Mutating a minibinder against a bacterial nucleotidyl transferase domain protein

The surface this binder covers is made mostly of loops, where leucine, valine, proline and tryptophan side chains lie among charged residues and exposed backbone. It belongs to the target, a bacterial polymerase nucleotidyl transferase domain-containing protein.

Target sequence: MPVRSLGSSVLRWPSREEVEEALKAWLSRHPIPGLLAAGYFGSYARGEAGVGSDLDLLLLVAHSPLPPWKRPLGLSLEELPVPAEALVYTLEEWKGLPQRSPRLARVLREETRWLLPPP

Starting binder: QPPRVLRDIRMPYREYVLIVFYMDDGTFRIRVERDGKMELNAYGEPATPDIVAKGVRDVKAFLDQ

Predicted structure:
Amino acid sequence: MPVRSLGSSVLRWPSREEVEEALKAWLSRHPIPGLLAAGYFGSYARGEAGVGSDLDLLLLVAHSPLPPWKRPLGLSLEELPVPAEALVYTLEEWKGLPQRSPRLARVLREETRWLLPPP
Amino acid sequence: QPPRVLRDIRMPYREYVLIVFYMDDGTFRIRVERDGKMELNAYGEPATPDIVAKGVRDVKAFLDQ
């Protein structure tokens, strides 16, 4: 798939490398309690990112008192250089994902580029 | 480490708000928001008036499609 562009000689969409640098800085500024692993999947991980591509974060935490749908709401994702979404699993949920959602587990296992690899 | 924002200029365009960020490393970014949500964040350099003006025109042309 060709990478989308703005059709501009003076503008470009943030590169994977720029997004990775920003994500490292973001993790440092925003400590996540119990964080065990952090990475990204989707178009940026596949090298297919273009204009309007989101950053799809995958975060593993030791424990969370929140239901899964609330976990991303407390993250300051707006500070990232592209629109971002997050999947936040506990380690127990991550280990059980192949049983509950085998296609998703396979995609995440195959695509995720880890900045902080799982234990 | 990412550069810091020195200043920004906000301009409405259609249903969007375009925000030009001037960075402390001499680069700029043009962010596009609709209803407070980021739709686009394009990077450019150097942050000279002519190049920034062209970047704004290019974003408007992209949004017109």

The binder meets this surface mainly through its fourth strand and its helix. Every structure and binding outcome here comes from prediction, with nothing measured. Each step mutates the running best, initially the starting design, and is compared with it. Mutations carry forward only when a variant becomes the running best.

The first step is Y43K+G44I, on the binder's fourth strand. Y43 pairs its backbone with target R12 and rests against R12, P14 and E18, while G44 grazes target V10 and L11. The predicted effect is negative, and no reliable bound arrangement emerges. Either losing the ring or crowding the glycine site could be responsible.

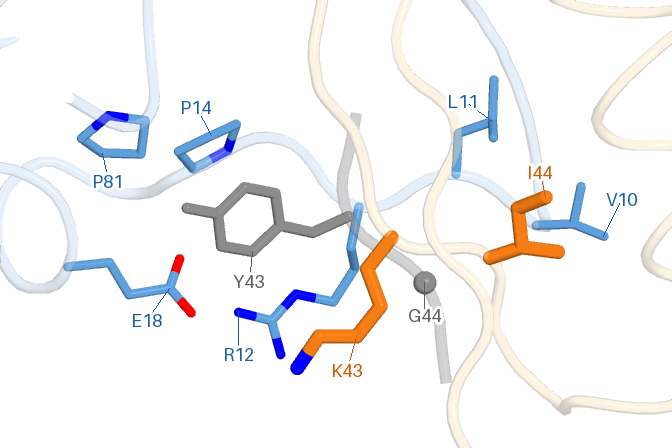
Y43K+G44I near target V10, L11, R12, P14 and E18, with old side chains gray, new ones orange and target residues blue. Only one of the repeated predictions is pictured each time, with dashes for its possible hydrogen bonds; some don't hold up in repeat predictions, and the text doesn't count them.

Next comes L18I+N41Q+Y43F. L18, on the second strand, has no lasting target contact, N41 lies against target P81 and hydrogen bonds to its backbone, and Y43 sits as before. The combination comes out ahead in the prediction and becomes the running best. Q41 and F43 keep their hydrogen bonds but pack less widely, while binder L40 gains target V51 and binder F62 gains target R4. No single mutation can take the credit.

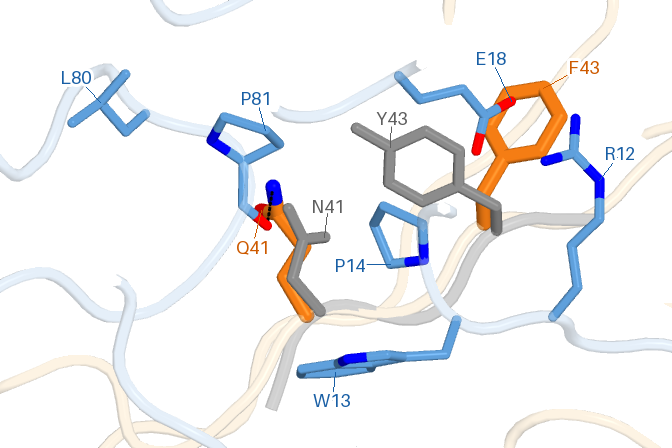
N41Q+Y43F beside target R12, P14, E18 and P81.

G44D+K54M changes the glycine near target V10 and L11 and a helix lysine that leans on V10. The pair is predicted to weaken binding greatly. The binder cannot be placed with confidence, perhaps because position 44 has little room for a side chain, though the methionine may contribute.

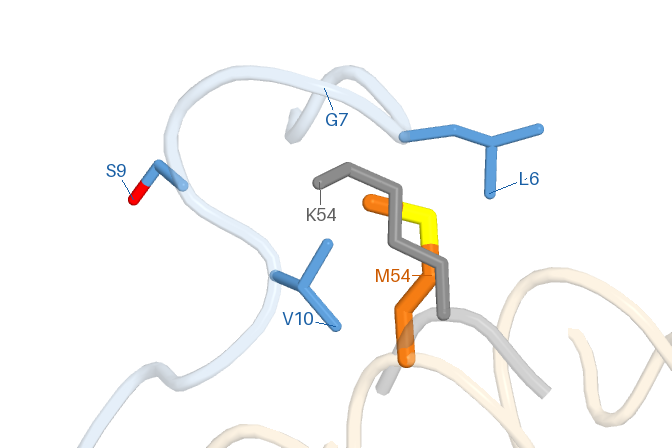
K54M with target L6, G7, S9 and V10.

Q41W replaces the strand glutamine that hydrogen bonds to the backbone of target P81. It falls far behind in the prediction, leaving no trustworthy complex to inspect. The rigid indole probably cannot reproduce the amide's bond in the space available.

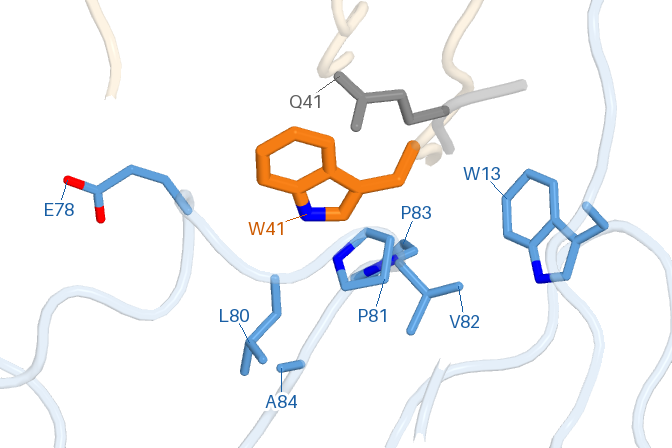
Q41W among target W13, P81, V82 and P83.

In R31V+F43H+K54L, the original third-strand arginine brushes target E78, the phenylalanine lies along target R12, and the lysine meets target V10. The predicted effect is strongly negative. With three mutations and no dependable placement, the cause stays unresolved.

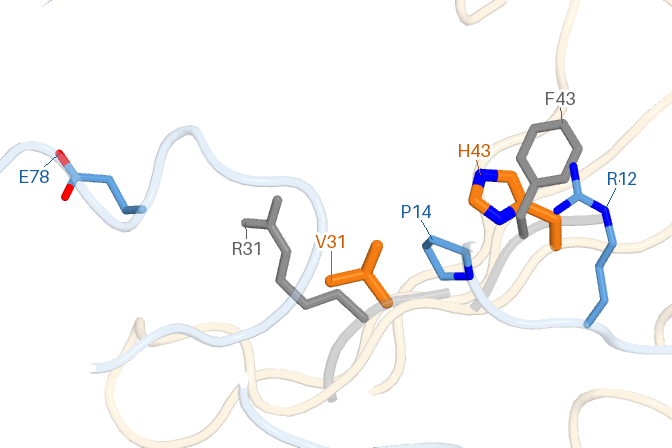
R31V+F43H with target R12, P14 and E78.

L40F+D58H alters a strand leucine touching target W13 and V51 and a helix aspartate hydrogen bonded to target S8. This variant comes out behind in the prediction. Yet F40 keeps both partners and adds target L6, H58 keeps the bond, and binder F43 reaches target E18. The contacts do not explain the loss.

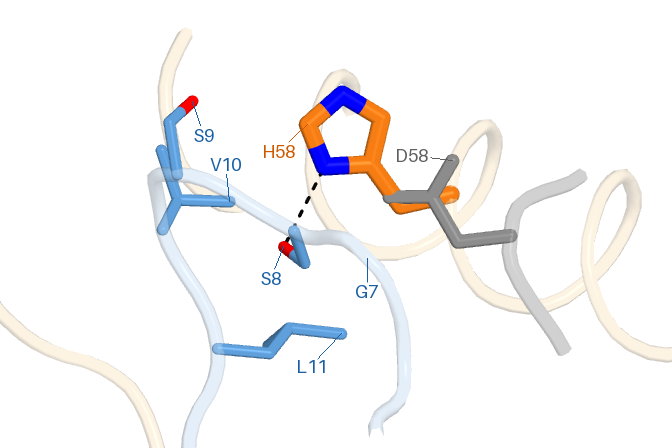
D58H beside the target stretch from G7 to L11.

A42F+G44P changes two small residues on the fourth strand. A42 rests on target L11, and G44 skims target V10 and L11. The predicted effect is large and negative, with no convincing bound structure. Proline restricts the backbone and lacks the amide hydrogen used in strand pairing, so it may distort the strand, but this step alone cannot separate the two mutations.

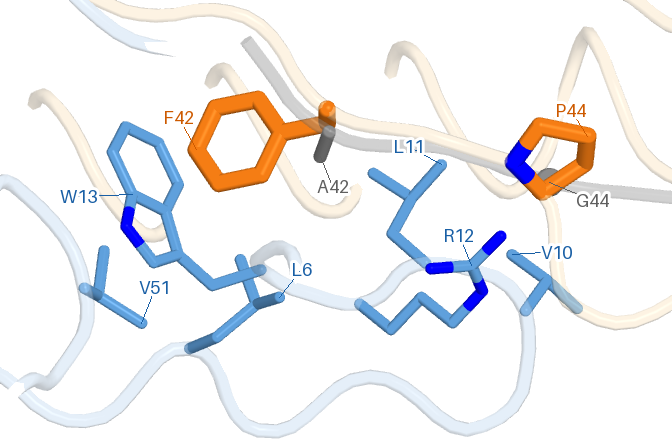
A42F+G44P near target L6, V10, L11, W13 and V51.

F28N+K54I+F62L spans the third strand and the helix. F28 covers target L11, K54 meets target V10, and F62 sits against target R4, L6 and V51. Together they are predicted to weaken binding. I54 retains V10 and L62 makes a backbone hydrogen bond to R4, but N28 scarcely reaches L11, L62 loses L6, and binder L40 loses V51. Thinner nonpolar coverage is a plausible cause.

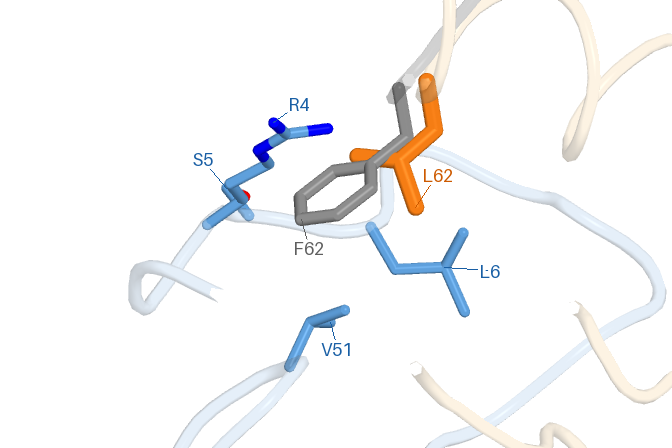
F62L with target R4, S5, L6 and V51.

L40Y+Q41E+G44Y returns to the fourth strand, where L40 touches target W13 and V51, Q41 bonds to the backbone of target P81, and G44 lies near target V10 and L11. The variant comes out far behind in the prediction, and its position on the target is uncertain. Either tyrosine could crowd the interface, and a charged glutamate cannot donate a hydrogen bond as glutamine can.

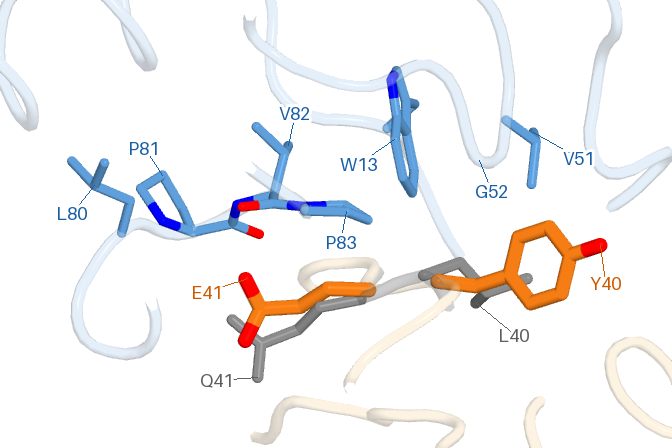
L40Y+Q41E laid onto the earlier design's pose, near target W13, V51 and P81.

E39D shortens an acidic fourth-strand residue that only brushes target G52 and P83. The predicted effect is negative. D39 makes the same faint contacts, so they offer no explanation. Aspartate generally suits strands less well than glutamate, which may matter here.

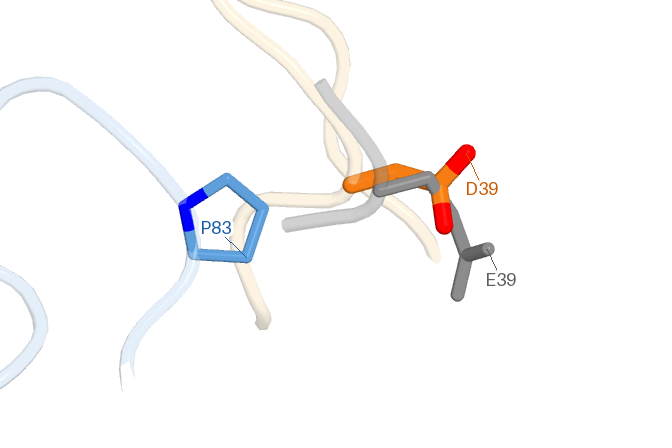
E39D beside target P83.

R31L replaces the third-strand arginine at the edge of contact with target E78. It is predicted to weaken binding. The leucine makes no lasting contact with the target. Opposite charges attract even without close packing, so the arginine may offer more than its light touch suggests.

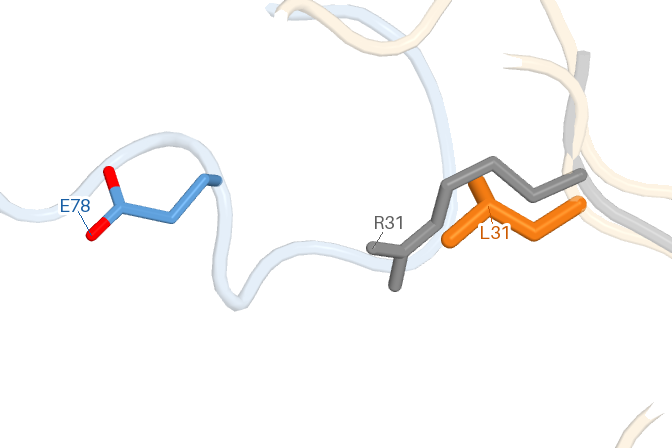
R31L with target E78.

E45L+F62V changes a loop glutamate that grazes target V10 and the helix phenylalanine lying against target R4, L6 and V51. The pair comes out behind in the prediction. L45 still hardly reaches V10, and V62 keeps L6 and V51 but loses R4. Elsewhere, binder A42 gains target W13 while binder L40 loses V51. The smaller side chain at 62 is a likely contributor, as it may be with F62L, although neither is tested alone.

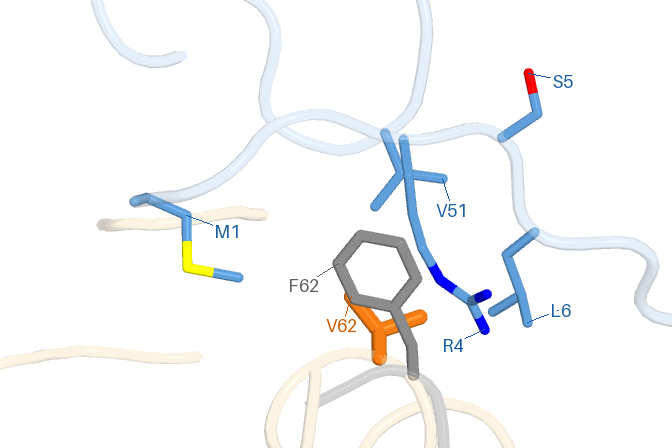
F62V near target M1, R4, L6 and V51.

A42F, on its own, replaces the strand alanine that rests on target L11. It is predicted to strengthen binding greatly, and the variant becomes the running best. The ring reaches target L6, L11, W13 and V51, apparently filling a nonpolar hollow that a methyl group leaves mostly empty. Binder L40 gives up V51, but binder P2 meets target A25, F43 meets target E18, and Q1 gains a backbone hydrogen bond to target E21. The result also points to proline as the trouble in A42F+G44P: a useful mutation can be hidden by its companion.

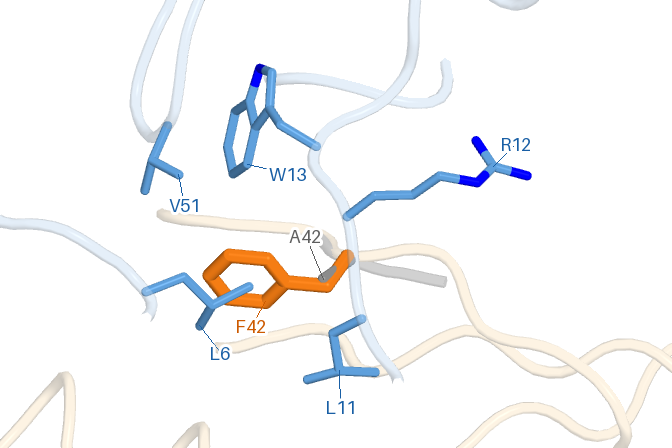
A42F among target L6, L11, W13 and V51.

L40V trims the strand leucine that now lies against target W13. The predicted effect is strongly negative. V40 still touches W13, binder Y16 gains a hydrogen bond to target R4, and binder F62 reaches target M1. These contacts do not account for the drop, though with both valine and the larger rings appearing in losing variants, leucine's particular shape may matter.

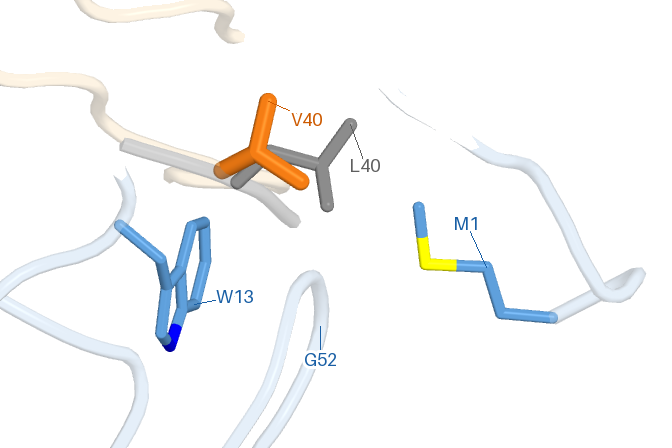
L40V with target M1, W13 and G52.

The next step is F43D+L63P. In the running best, F43 pairs its backbone with target R12 and lies across R12, P14, E18 and P81, while L63 in the helix just reaches target R4. The variant falls far behind in the prediction and yields no reliable complex. Aspartate removes the ring and may be repelled by E18, and proline may disturb the helix. Either could be enough.

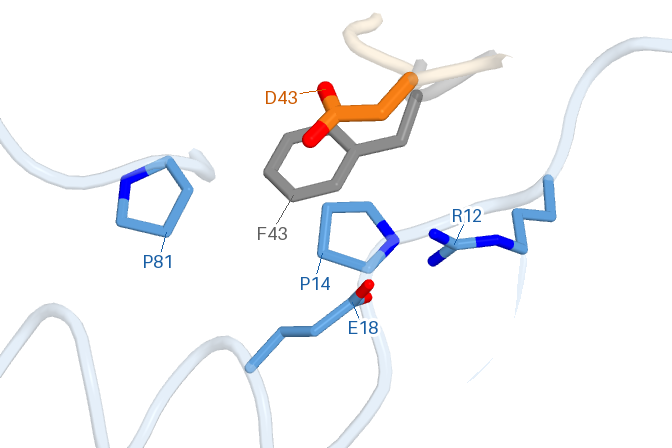
F43D laid onto the earlier design's pose, beside target R12, P14, E18 and P81.

F43L+D58L changes that same broadly contacting ring and the helix aspartate bonded to target S8. These mutations are predicted to weaken binding sharply. L43 keeps the backbone pairing and its contacts with target R12 and P14 but loses E18 and P81. L58 still touches S8 without the hydrogen bond. Both losses are plausible causes, and their shares cannot be separated.

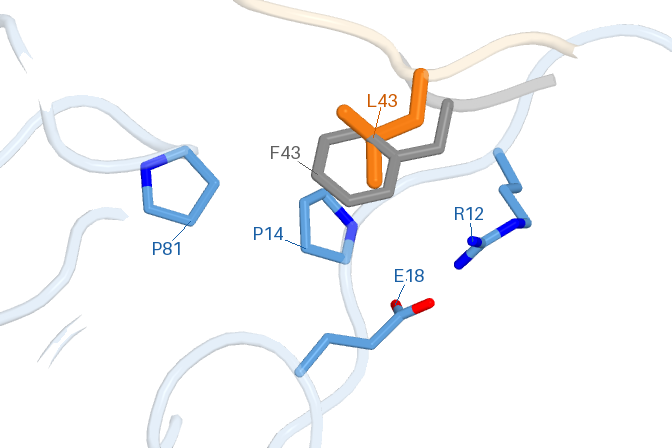
F43L with target R12, P14, E18 and P81.

G55L adds a side chain to a helix glycine in light contact with target V10 and L11. The predicted effect is strongly negative, and the binder has no settled position. The glycine probably lets the helix approach those residues closely, leaving too little space for leucine.

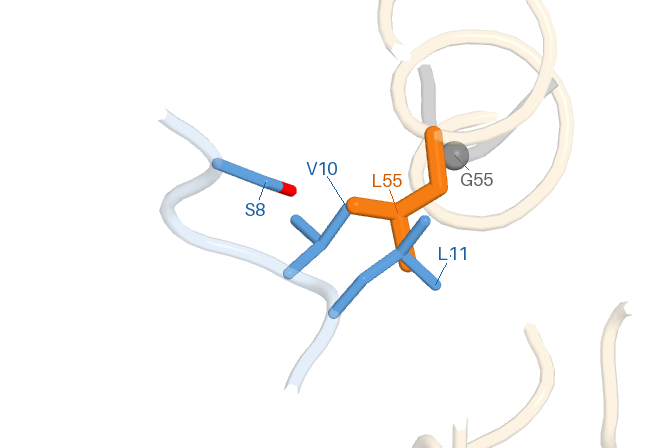
G55L laid onto the earlier design's pose, near target S8, V10 and L11.

G44W changes the strand glycine that skims the same two target residues. It comes out far behind in the prediction, again without a credible bound arrangement. Isoleucine, aspartate, proline and tyrosine at this position all come with other mutations, but tryptophan isolates the site. The shared pattern suggests a need for glycine's small size or its backbone freedom.

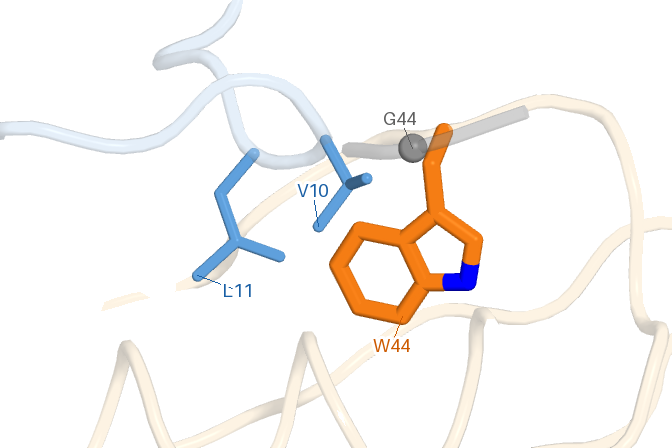
G44W beside target V10 and L11.

E45D+P46K lies in the loop after the fourth strand, where E45 grazes target V10 and P46 has no lasting target contact. The predicted effect is positive, and the variant becomes the running best. D45 forms a salt bridge with target R12, while K46 finds no steady partner. The shorter acid seems to place its charge well for the arginine, but removing proline could also reshape the loop, so the gain belongs to the pair.

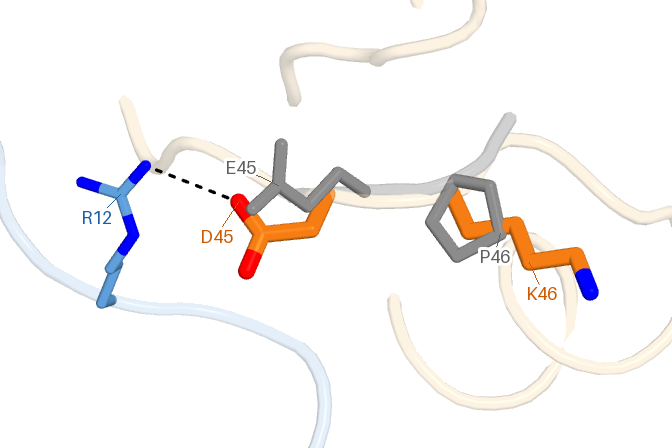
E45D+P46K with target R12.

The overall best design carries L18I+N41Q+A42F+Y43F+E45D+P46K. It comes out far ahead of the starting design in the prediction, and its interface is modelled with confidence.

Final binder: QPPRVLRDIRMPYREYVIIVFYMDDGTFRIRVERDGKMELQFFGDKATPDIVAKGVRDVKAFLDQ

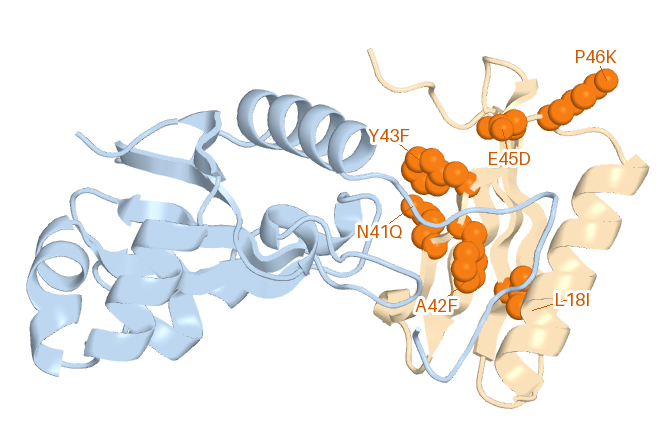
The whole final complex, with the target pale blue, the binder pale orange and the side chains that differ from the start as orange spheres.

The predictions favor a binder whose fourth strand carries the interface. The clearest preference is for phenylalanine at 42, against target L6, L11, W13 and V51. Around it they favor leucine at 40 on target W13, an amide at 41 bonding to the backbone of target P81, and phenylalanine at 43, paired through its backbone with target R12. Nonpolar cover extends through binder F28 and I30 on target L11, M38 on target V82 and P83, I51 on target V10, and F62 on target R4, L6 and V51, although none of these is tested alone.

Among the polar residues, the favored design has aspartate at 45 facing target R12, with lysine beside it at 46, and aspartate at 58 bonding to target S8. It also keeps K54 on target V10, R31 near target E78, and glutamate at 39. The predictions argue against replacing the glycines at 44 and 55, putting tryptophan at 41, or shortening the side chains at 39 and 40. With less certainty, because those mutations come in groups, they also argue against removing the rings at 28, 43 and 62 or introducing proline into the strand or helix.